# A minibinder for a GntR family transcriptional regulator from Actinomycetes

Target sequence: MLISLDLNDPRPLHVQLSAAIRRAIADGSLGPGDRLPPARDIADALGVNVNTVLRSLRELRDEGLLEFRRGRGVTVVRRPDARESLAPRVVELLEEAARYGLRSDDVIDLIKEVACTLRPRPNVRSADGSCC

Starting binder: RKKELLKKVLEKIKKSKIAEQFEIIKTKLRESDGKAYFLKVFLKNEGKELILSFWIGEIIVAFLKKSGNFSKEDIESAKEFLEENIDFIKENQ

Structure prediction before any mutation:
């Protein structure tokens, strides 16, 4: 795997690092279960503050792409389940909805309404192939 | 074994076209956590700086950091050189 940073790039260094790791996961050069270098070695190699590296790694963990293992290292998530990747977003939605007084069932109904507006012809998991 | 591979990579850097254009200012070769090894090479030429690094653990990671005004061709050549050395390490583990 090759990680490249460009100091002439206007993007913050943590954004560049996150993008490089995300790309390596997407193209398969960094595969499920692979252990990344320790954050301090990444920071040493790139001449950046270790907190910049940790910010990138935590961002990718929160996206469901990386996991922190027992404080010994950072690994690529094995075959990320789409449900696990999206679950934090659903939790955030449910928490915000609760502030407006909506229960989970209300949110489910809202999702069905919005989904029908966005995709008039769903053809994925059920055989009905039509909008609600 | 990982240390010896990185010593060979350092010799490849010293004989490369990159080392014809840039002066090696400093090298660092050290052990890392968990039986990994790390090589870092600082290169400089007239306001341009390159840092080339290799980390060998369960996987191989190369790092390229550049500062200064580089042509697109020079950057692509440096990336190709790093990828060739990744392949060299893989083939000799």
């Amino acid at each position: 795997m090759l990680i490249s940073l460009d100091l002439n790039d206007p993007r913050p260094l943590h954004v560049q690092l996150s993008a490089a790791i995300r790309r390596a996961i997407a193209d398969g050069s960094l595969g499920p279960g692979d252990r990344l270098p320790p954050a301090r070695d990444i920071a040493d190699a790139l001449g950046v503050n270790v907190n910049t590296v940790l910010r990138s790694l935590r961002e990718l963990r929160d996206e469901g792409l990386l996991e922190f293992r027992r404080g010994r290292g950072v690994t690529v998530v094995r075959r990320p389940d789409a449900r696990e990747s999206l679950a934090p977003r659903v939790v955030e939605l449910l928490e915000e909805a609760a502030r407006y007084g909506l229960r989970s069932d209300d949110v489910i109904d809202l999702i069905k309404e919005v989904a029908c507006t966005l995709r008039p012809r769903p053809n994925v998991r059920s055989a009905d192939g039509s909008c609600c | 074994r990982k240390k010896e591979l990185l010593k060979k990579v350092l010799e490849k850097i010293k004989k490369s076209k990159i080392a014809e254009q840039f002066e090696i200012i400093k090298t660092k070769l050290r052990e890392s956590d968990g039986k990994a090894y790390f090589l870092k090479v600082f290169l400089k030429n007239e306001g341009k700086e390159l840092i080339l690094s290799f980390w060998i653990g369960e996987i191989i990671v190369a790092f390229l950091k550049k500062s200064g005004n580089f042509s697109k061709e020079d950057i692509e050549s440096a990336k190709e050189f790093l990828e060739e050395n990744i392949d060299f390490i893989k083939e000799n583990q």

Every structure and effect on binding described here came from a computer prediction, and none was measured.

## The binder's sheet and its edge strand

The first variant made K28Q/V61I in the binder. K28, on strand 1, formed a salt bridge with target D44, while V61, on strand 4, rested against target M1, I3 and P37. The variant was predicted to bind worse than the starting design, which remained the incumbent. I61 kept the same neighbours, but Q28 had no lasting contact, and a backbone hydrogen bond from binder L64 to target L5 disappeared. Lost charge pairing or crowding at the strand could have been responsible.

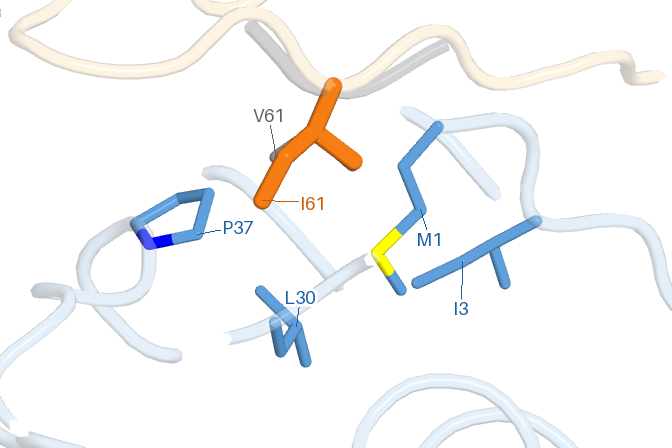
V61I beside target M1, I3, L30 and P37, with the old side chain gray, the new one orange and the target's residues blue. In every panel, a dashed line is a polar contact in that particular model; the text counts only contacts that most of the models share.

In I59L/K66R, the binder's loop residue I59 had touched target D34, and K66, on strand 4, had paired its backbone with target L5 and L7 and its charge with D6. Predicted binding was better, and this became the incumbent. Those contacts survived, and R66 added a hydrogen bond to target S4. Arginine's broader hydrogen-bonding group may have helped, though neither mutation was tested alone.

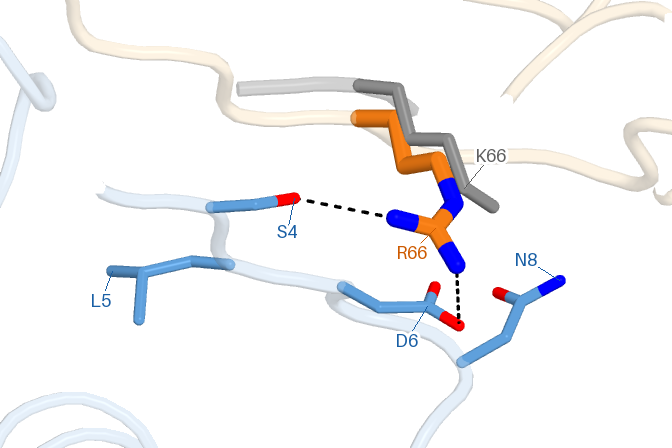
K66R with target S4, L5, D6 and N8.

W55Y/S67D replaced a strand 3 tryptophan that covered target P37 and P38 and hydrogen-bonded to D41, along with a serine touching target L7. This pair was predicted to bind worse. Y55 kept the packing without the hydrogen bond, and D67 still met L7. Tryptophan may suit this spot by offering both a broad ring and a well-placed donor.

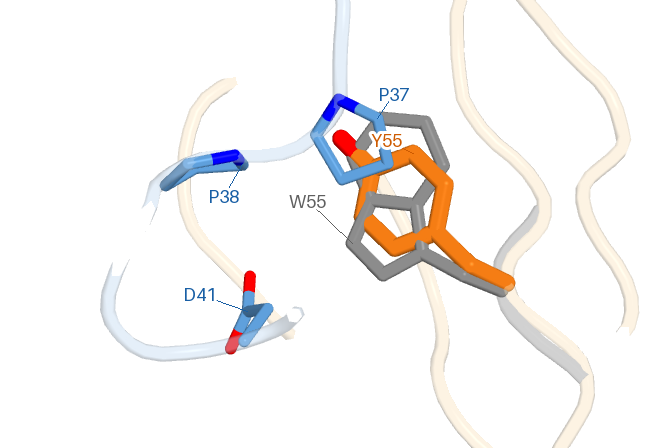
W55Y with target P37, P38 and D41.

F38L/R66Y changed binder F38, lying on target D44 and A45 from strand 2, and R66, with its links to target S4 and D6. The variant was predicted to bind better and took over as incumbent. L38 kept the same partners. Y66 preserved the backbone pairing, exchanged the salt bridge for a hydrogen bond to D6 and lay against target L5. Extra packing might explain the gain, although L38 may also have contributed.

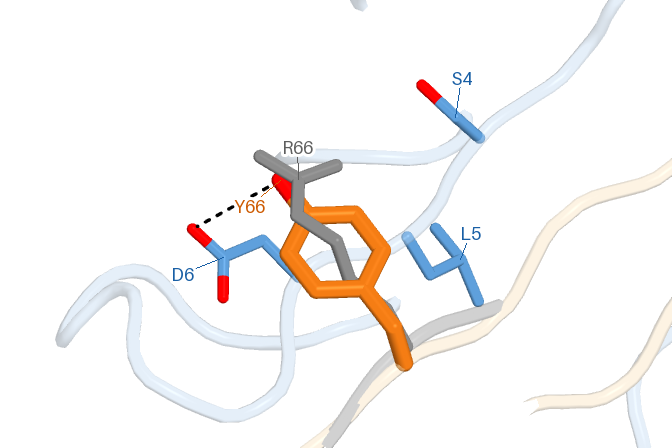
R66Y with target S4, L5 and D6.

## A loop near target R40 and the flanks of the target's N-terminal strand

D33S/I60L altered a binder loop aspartate paired with target R40 and a strand 4 residue whose backbone bonded to target M1. Predicted binding was about the same, so the incumbent stayed. S33 only grazed target P38, while L60 kept the backbone bond. The R40 salt bridge seemed dispensable.

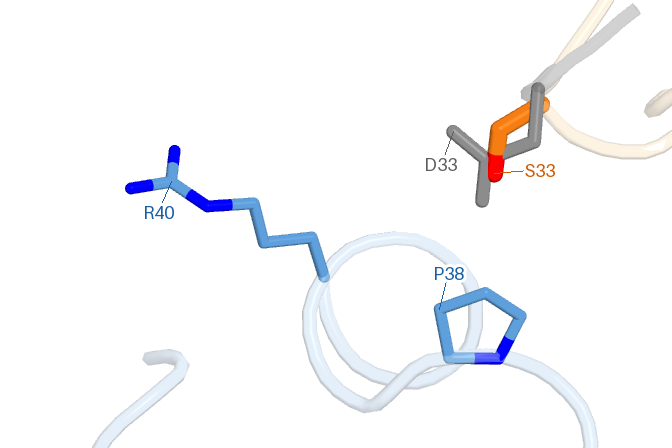
D33S with target P38 and R40.

Before K65Q/E83Q, binder K65 lay along target L5, L7 and L46 and hydrogen-bonded to the backbone of L46 and G47, while E83, on helix 3, brushed target L2. The variant was predicted to bind worse. Q65 lost those hydrogen bonds and the L5 contact, and Q83 had no stable partner. Lysine probably fitted because its long chain could cover leucines while its amine reached carbonyls at the end of the target's helix.

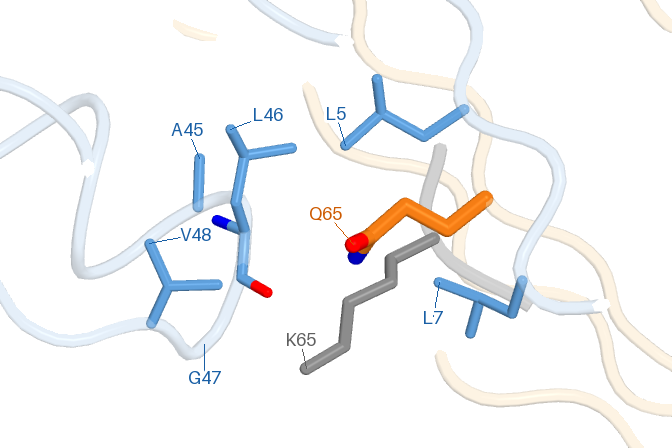
K65Q with target L5, L7, L46 and G47.

D33S/L82M again changed the partner of target R40, together with a helix 3 leucine touching target L2. The model predicted essentially unchanged binding, and neither mutation was kept. The salt bridge went, but M82 still met L2, as might be expected of another flexible hydrophobic residue.

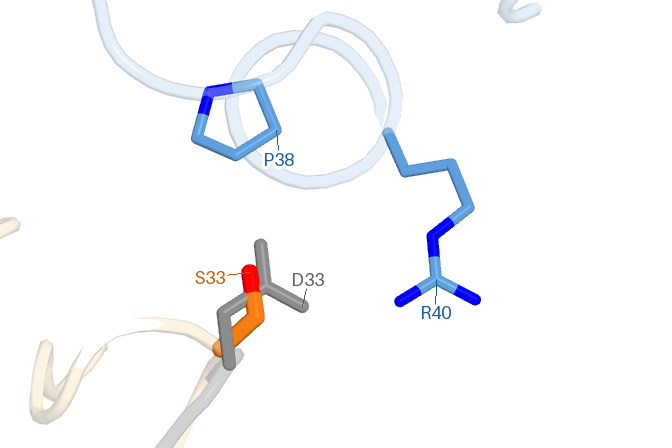
D33S with target P38 and R40.

A62V/L82R involved the same leucine and binder A62, whose backbone paired with target M1 and I3. It was predicted to bind far worse. The pairing persisted and both new side chains touched target L2, but binder I86 lost its contact with M1. Added bulk, or a charge beside L2, may have disturbed the fit.

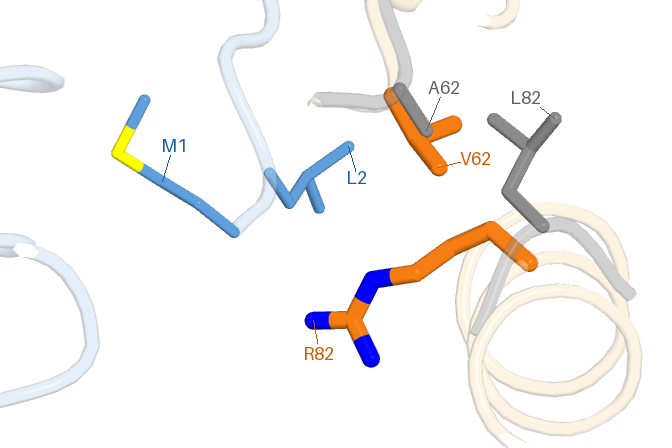
A62V and L82R with target M1 and L2.

In K79S/L82Y, both original helix 3 residues had leaned on target L2. Binding was predicted to be worse. S79 scarcely reached L2, whereas Y82 packed against M1 and L2 and hydrogen-bonded to their backbone. Binder Y66, however, lost its side-chain contact with target L5 and its hydrogen bond to D6, so a local gain may have cost contacts further along the strand.

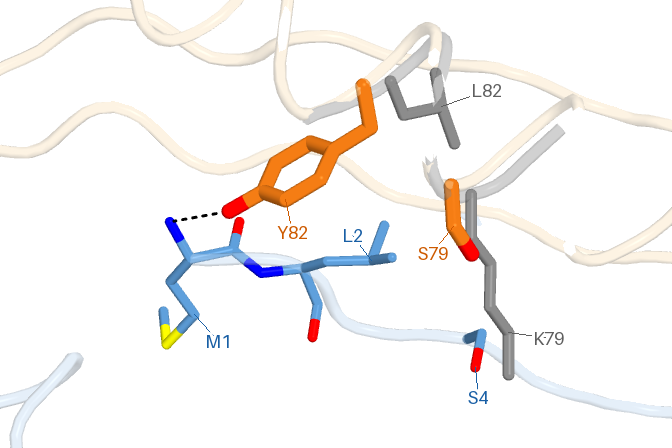
L82Y and K79S with target M1, L2 and S4.

I51Y/K65D changed a strand 3 isoleucine that skimmed target A45, L46 and G47, and the lysine bonded to that segment's backbone. This variant too was predicted to bind worse. Y51 made no consistent contact, and D65 retained only L46. A short acid cannot donate hydrogen bonds to carbonyls, which likely contributed.

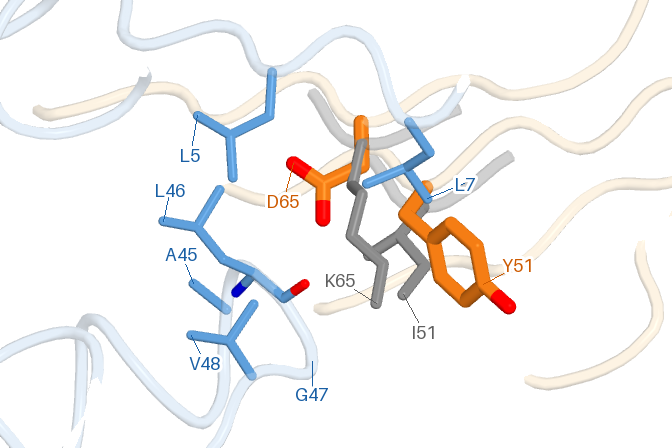
K65D and I51Y with target L5, L7, A45, L46 and G47.

## The sheet against the target's helix

S53L/K79W replaced binder S53, which sat against target A45 and hydrogen-bonded to its backbone, and K79, beside target L2. Predicted binding was far worse. The model could not place the binder reliably, so no new contacts could be read. Either larger side chain might have been hard to accommodate.

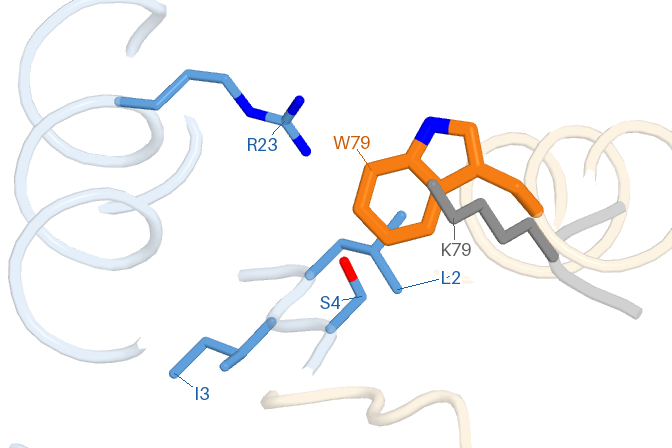
K79W with target L2, I3, S4 and R23.

S53A/Y66E took up that serine again, with the tyrosine that touched target L5 and D6. The pair was predicted to bind far worse. A53 lost hold of target A45, and E66 only grazed S4 and D6, with its backbone pairing gone. Removing the serine hydroxyl and bringing an acid toward D6 were both plausible causes.

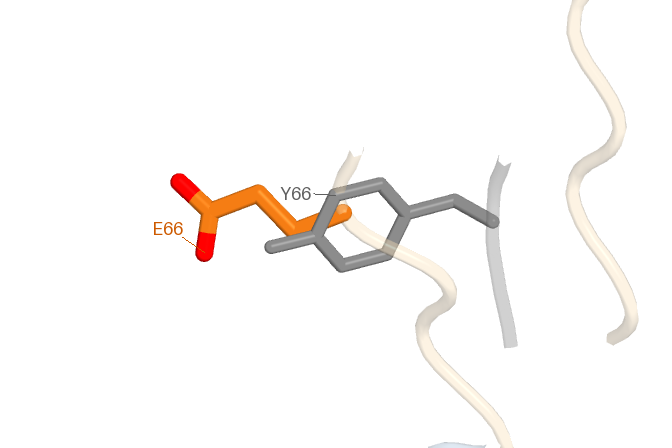
Y66E, with the old binder laid onto the new pose and no target residue close enough to draw.

S53Y/A62L enlarged the small residues next to target A45 and target M1 and I3, respectively. It was predicted to bind far worse. Y53 hydrogen-bonded to target D41 and D44, and L62 reached L2, but binder L38 lost its packing on target D44 and A45. The extra bulk probably displaced the sheet from its seat on the helix.

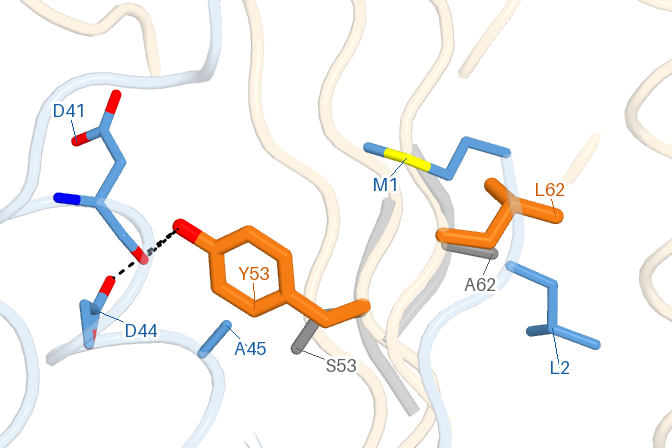
A62L and S53Y with target M1, L2, D41, D44 and A45.

R30I/I86P changed a strand 1 arginine bridging target D41 and D44 and a helix 3 residue touching target M1. The prediction was for far worse binding. Neither replacement held a contact, and binder K28 and K40 also lost their salt bridges to D44. The charged network may have depended on R30, but proline could equally have disrupted the helix.

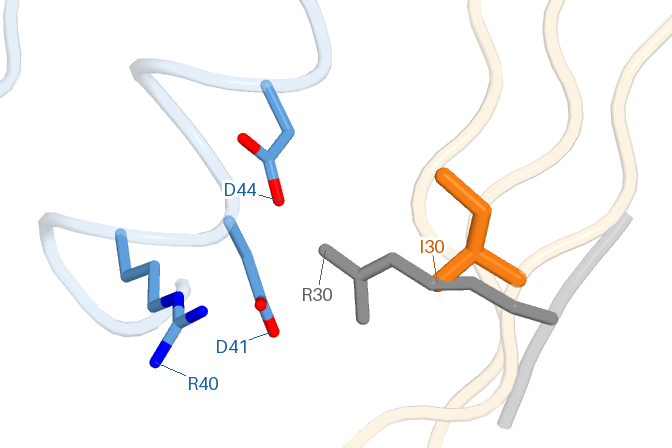
R30I with target R40, D41 and D44.

V61K/F63V altered binder V61, against target M1 and P37, and F63, nestled among target I3, I42, A45 and L46. This variant was predicted to bind far worse. K61 hardly touched M1, and V63 no longer reached I3 or I42. Adding a charge while removing a ring likely spoiled this hydrophobic patch.

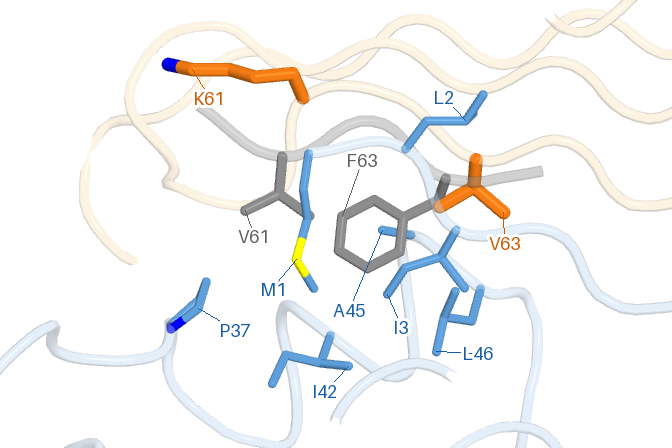
F63V and V61K with target M1, I3, P37, I42, A45 and L46.

S53A/V61L revisited the serine at target A45 and the valine at target M1 and P37. Binding was again predicted to be far worse. No dependable arrangement of the complex emerged, leaving contacts unable to explain why two such modest changes cost so much.

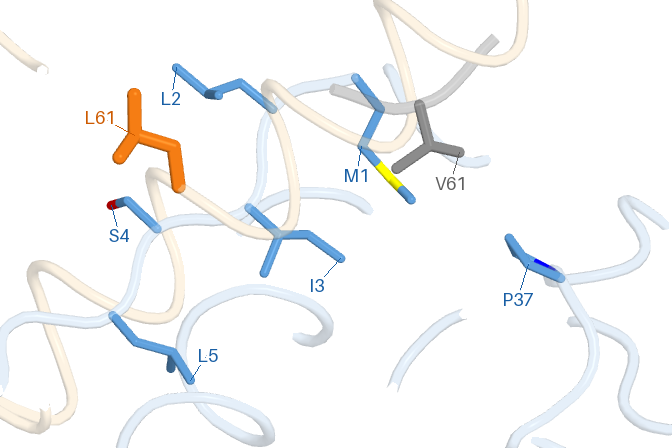
V61L, with the variant laid onto the earlier design's pose, beside target M1, L2, I3 and P37.

## The margins of the interface

D33T/L82S changed the binder's partners for target R40 and L2. The variant was predicted to bind about as well as the incumbent, which was retained. T33 hydrogen-bonded to R40, and S82 made only glancing contact with L2, suggesting that neither the charge nor the leucine was essential.

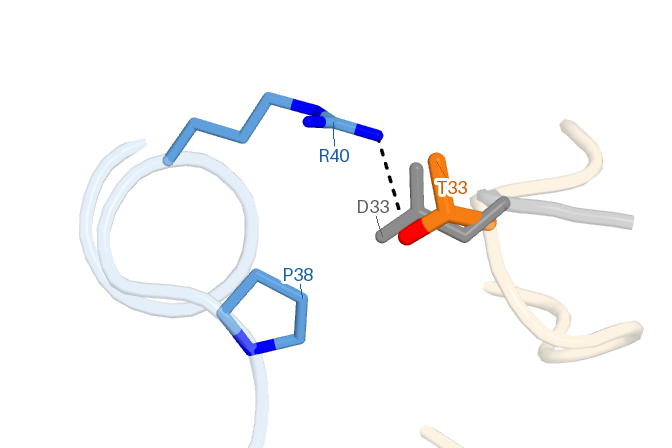
D33T with target P38 and R40.

K65Y/Y66E replaced the lysine bonded to target L46 and G47 and the tyrosine bonded to target D6. It was predicted to bind worse. Y65 touched only target L7, and E66 kept its backbone pairing but sat close to the like-charged D6. Lost hydrogen bonds and repulsion probably both mattered.

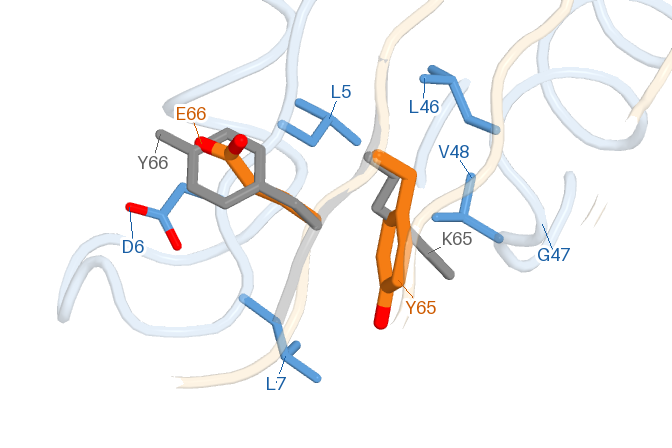
K65Y and Y66E with target L5, D6, L7, L46 and G47.

## The interface as a whole

The best design carried F38L/I59L/K66Y. It was predicted to bind far better than the start, with a confidently modelled interface.

Final binder: RKKELLKKVLEKIKKSKIAEQFEIIKTKLRESDGKAYLLKVFLKNEGKELILSFWIGELIVAFLKYSGNFSKEDIESAKEFLEENIDFIKENQ

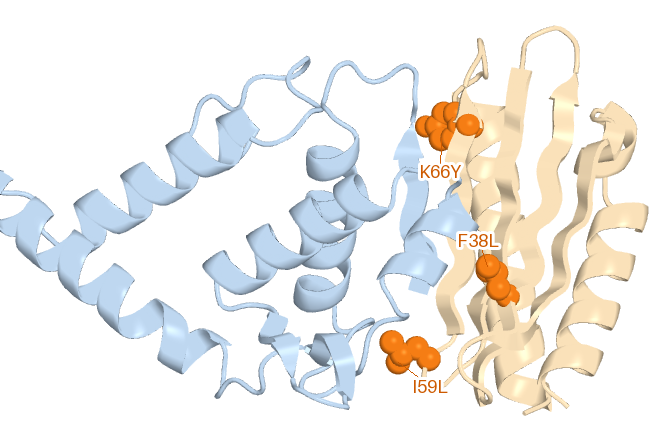
The whole final complex, with the target pale blue, the binder pale orange and side chains that differ from the start as orange spheres.

Because mutations came in pairs, preferences at single positions remain inferences. The predictions favor a binder whose edge strand, residues 60 to 66, pairs with target M1 through L7. On that strand they favor V61 and F63 against the target's hydrophobic patch, a small A62, K65 reaching the carbonyls of target L46 and G47, and tyrosine at 66 beside target D6, where arginine also served.

Across the sheet, they favor a small hydroxyl at binder 53 against target A45, leucine at 38, W55 over target P37 and P38, and positive charges at binder 28, 30 and 40 facing target D41 and D44. Binder 33 and 60 tolerated the changes tried, and 82 accepted methionine or serine. The predictions disfavor an acid at binder 66, extra bulk at 62, and any of the tested replacements for S53, V61 or K65.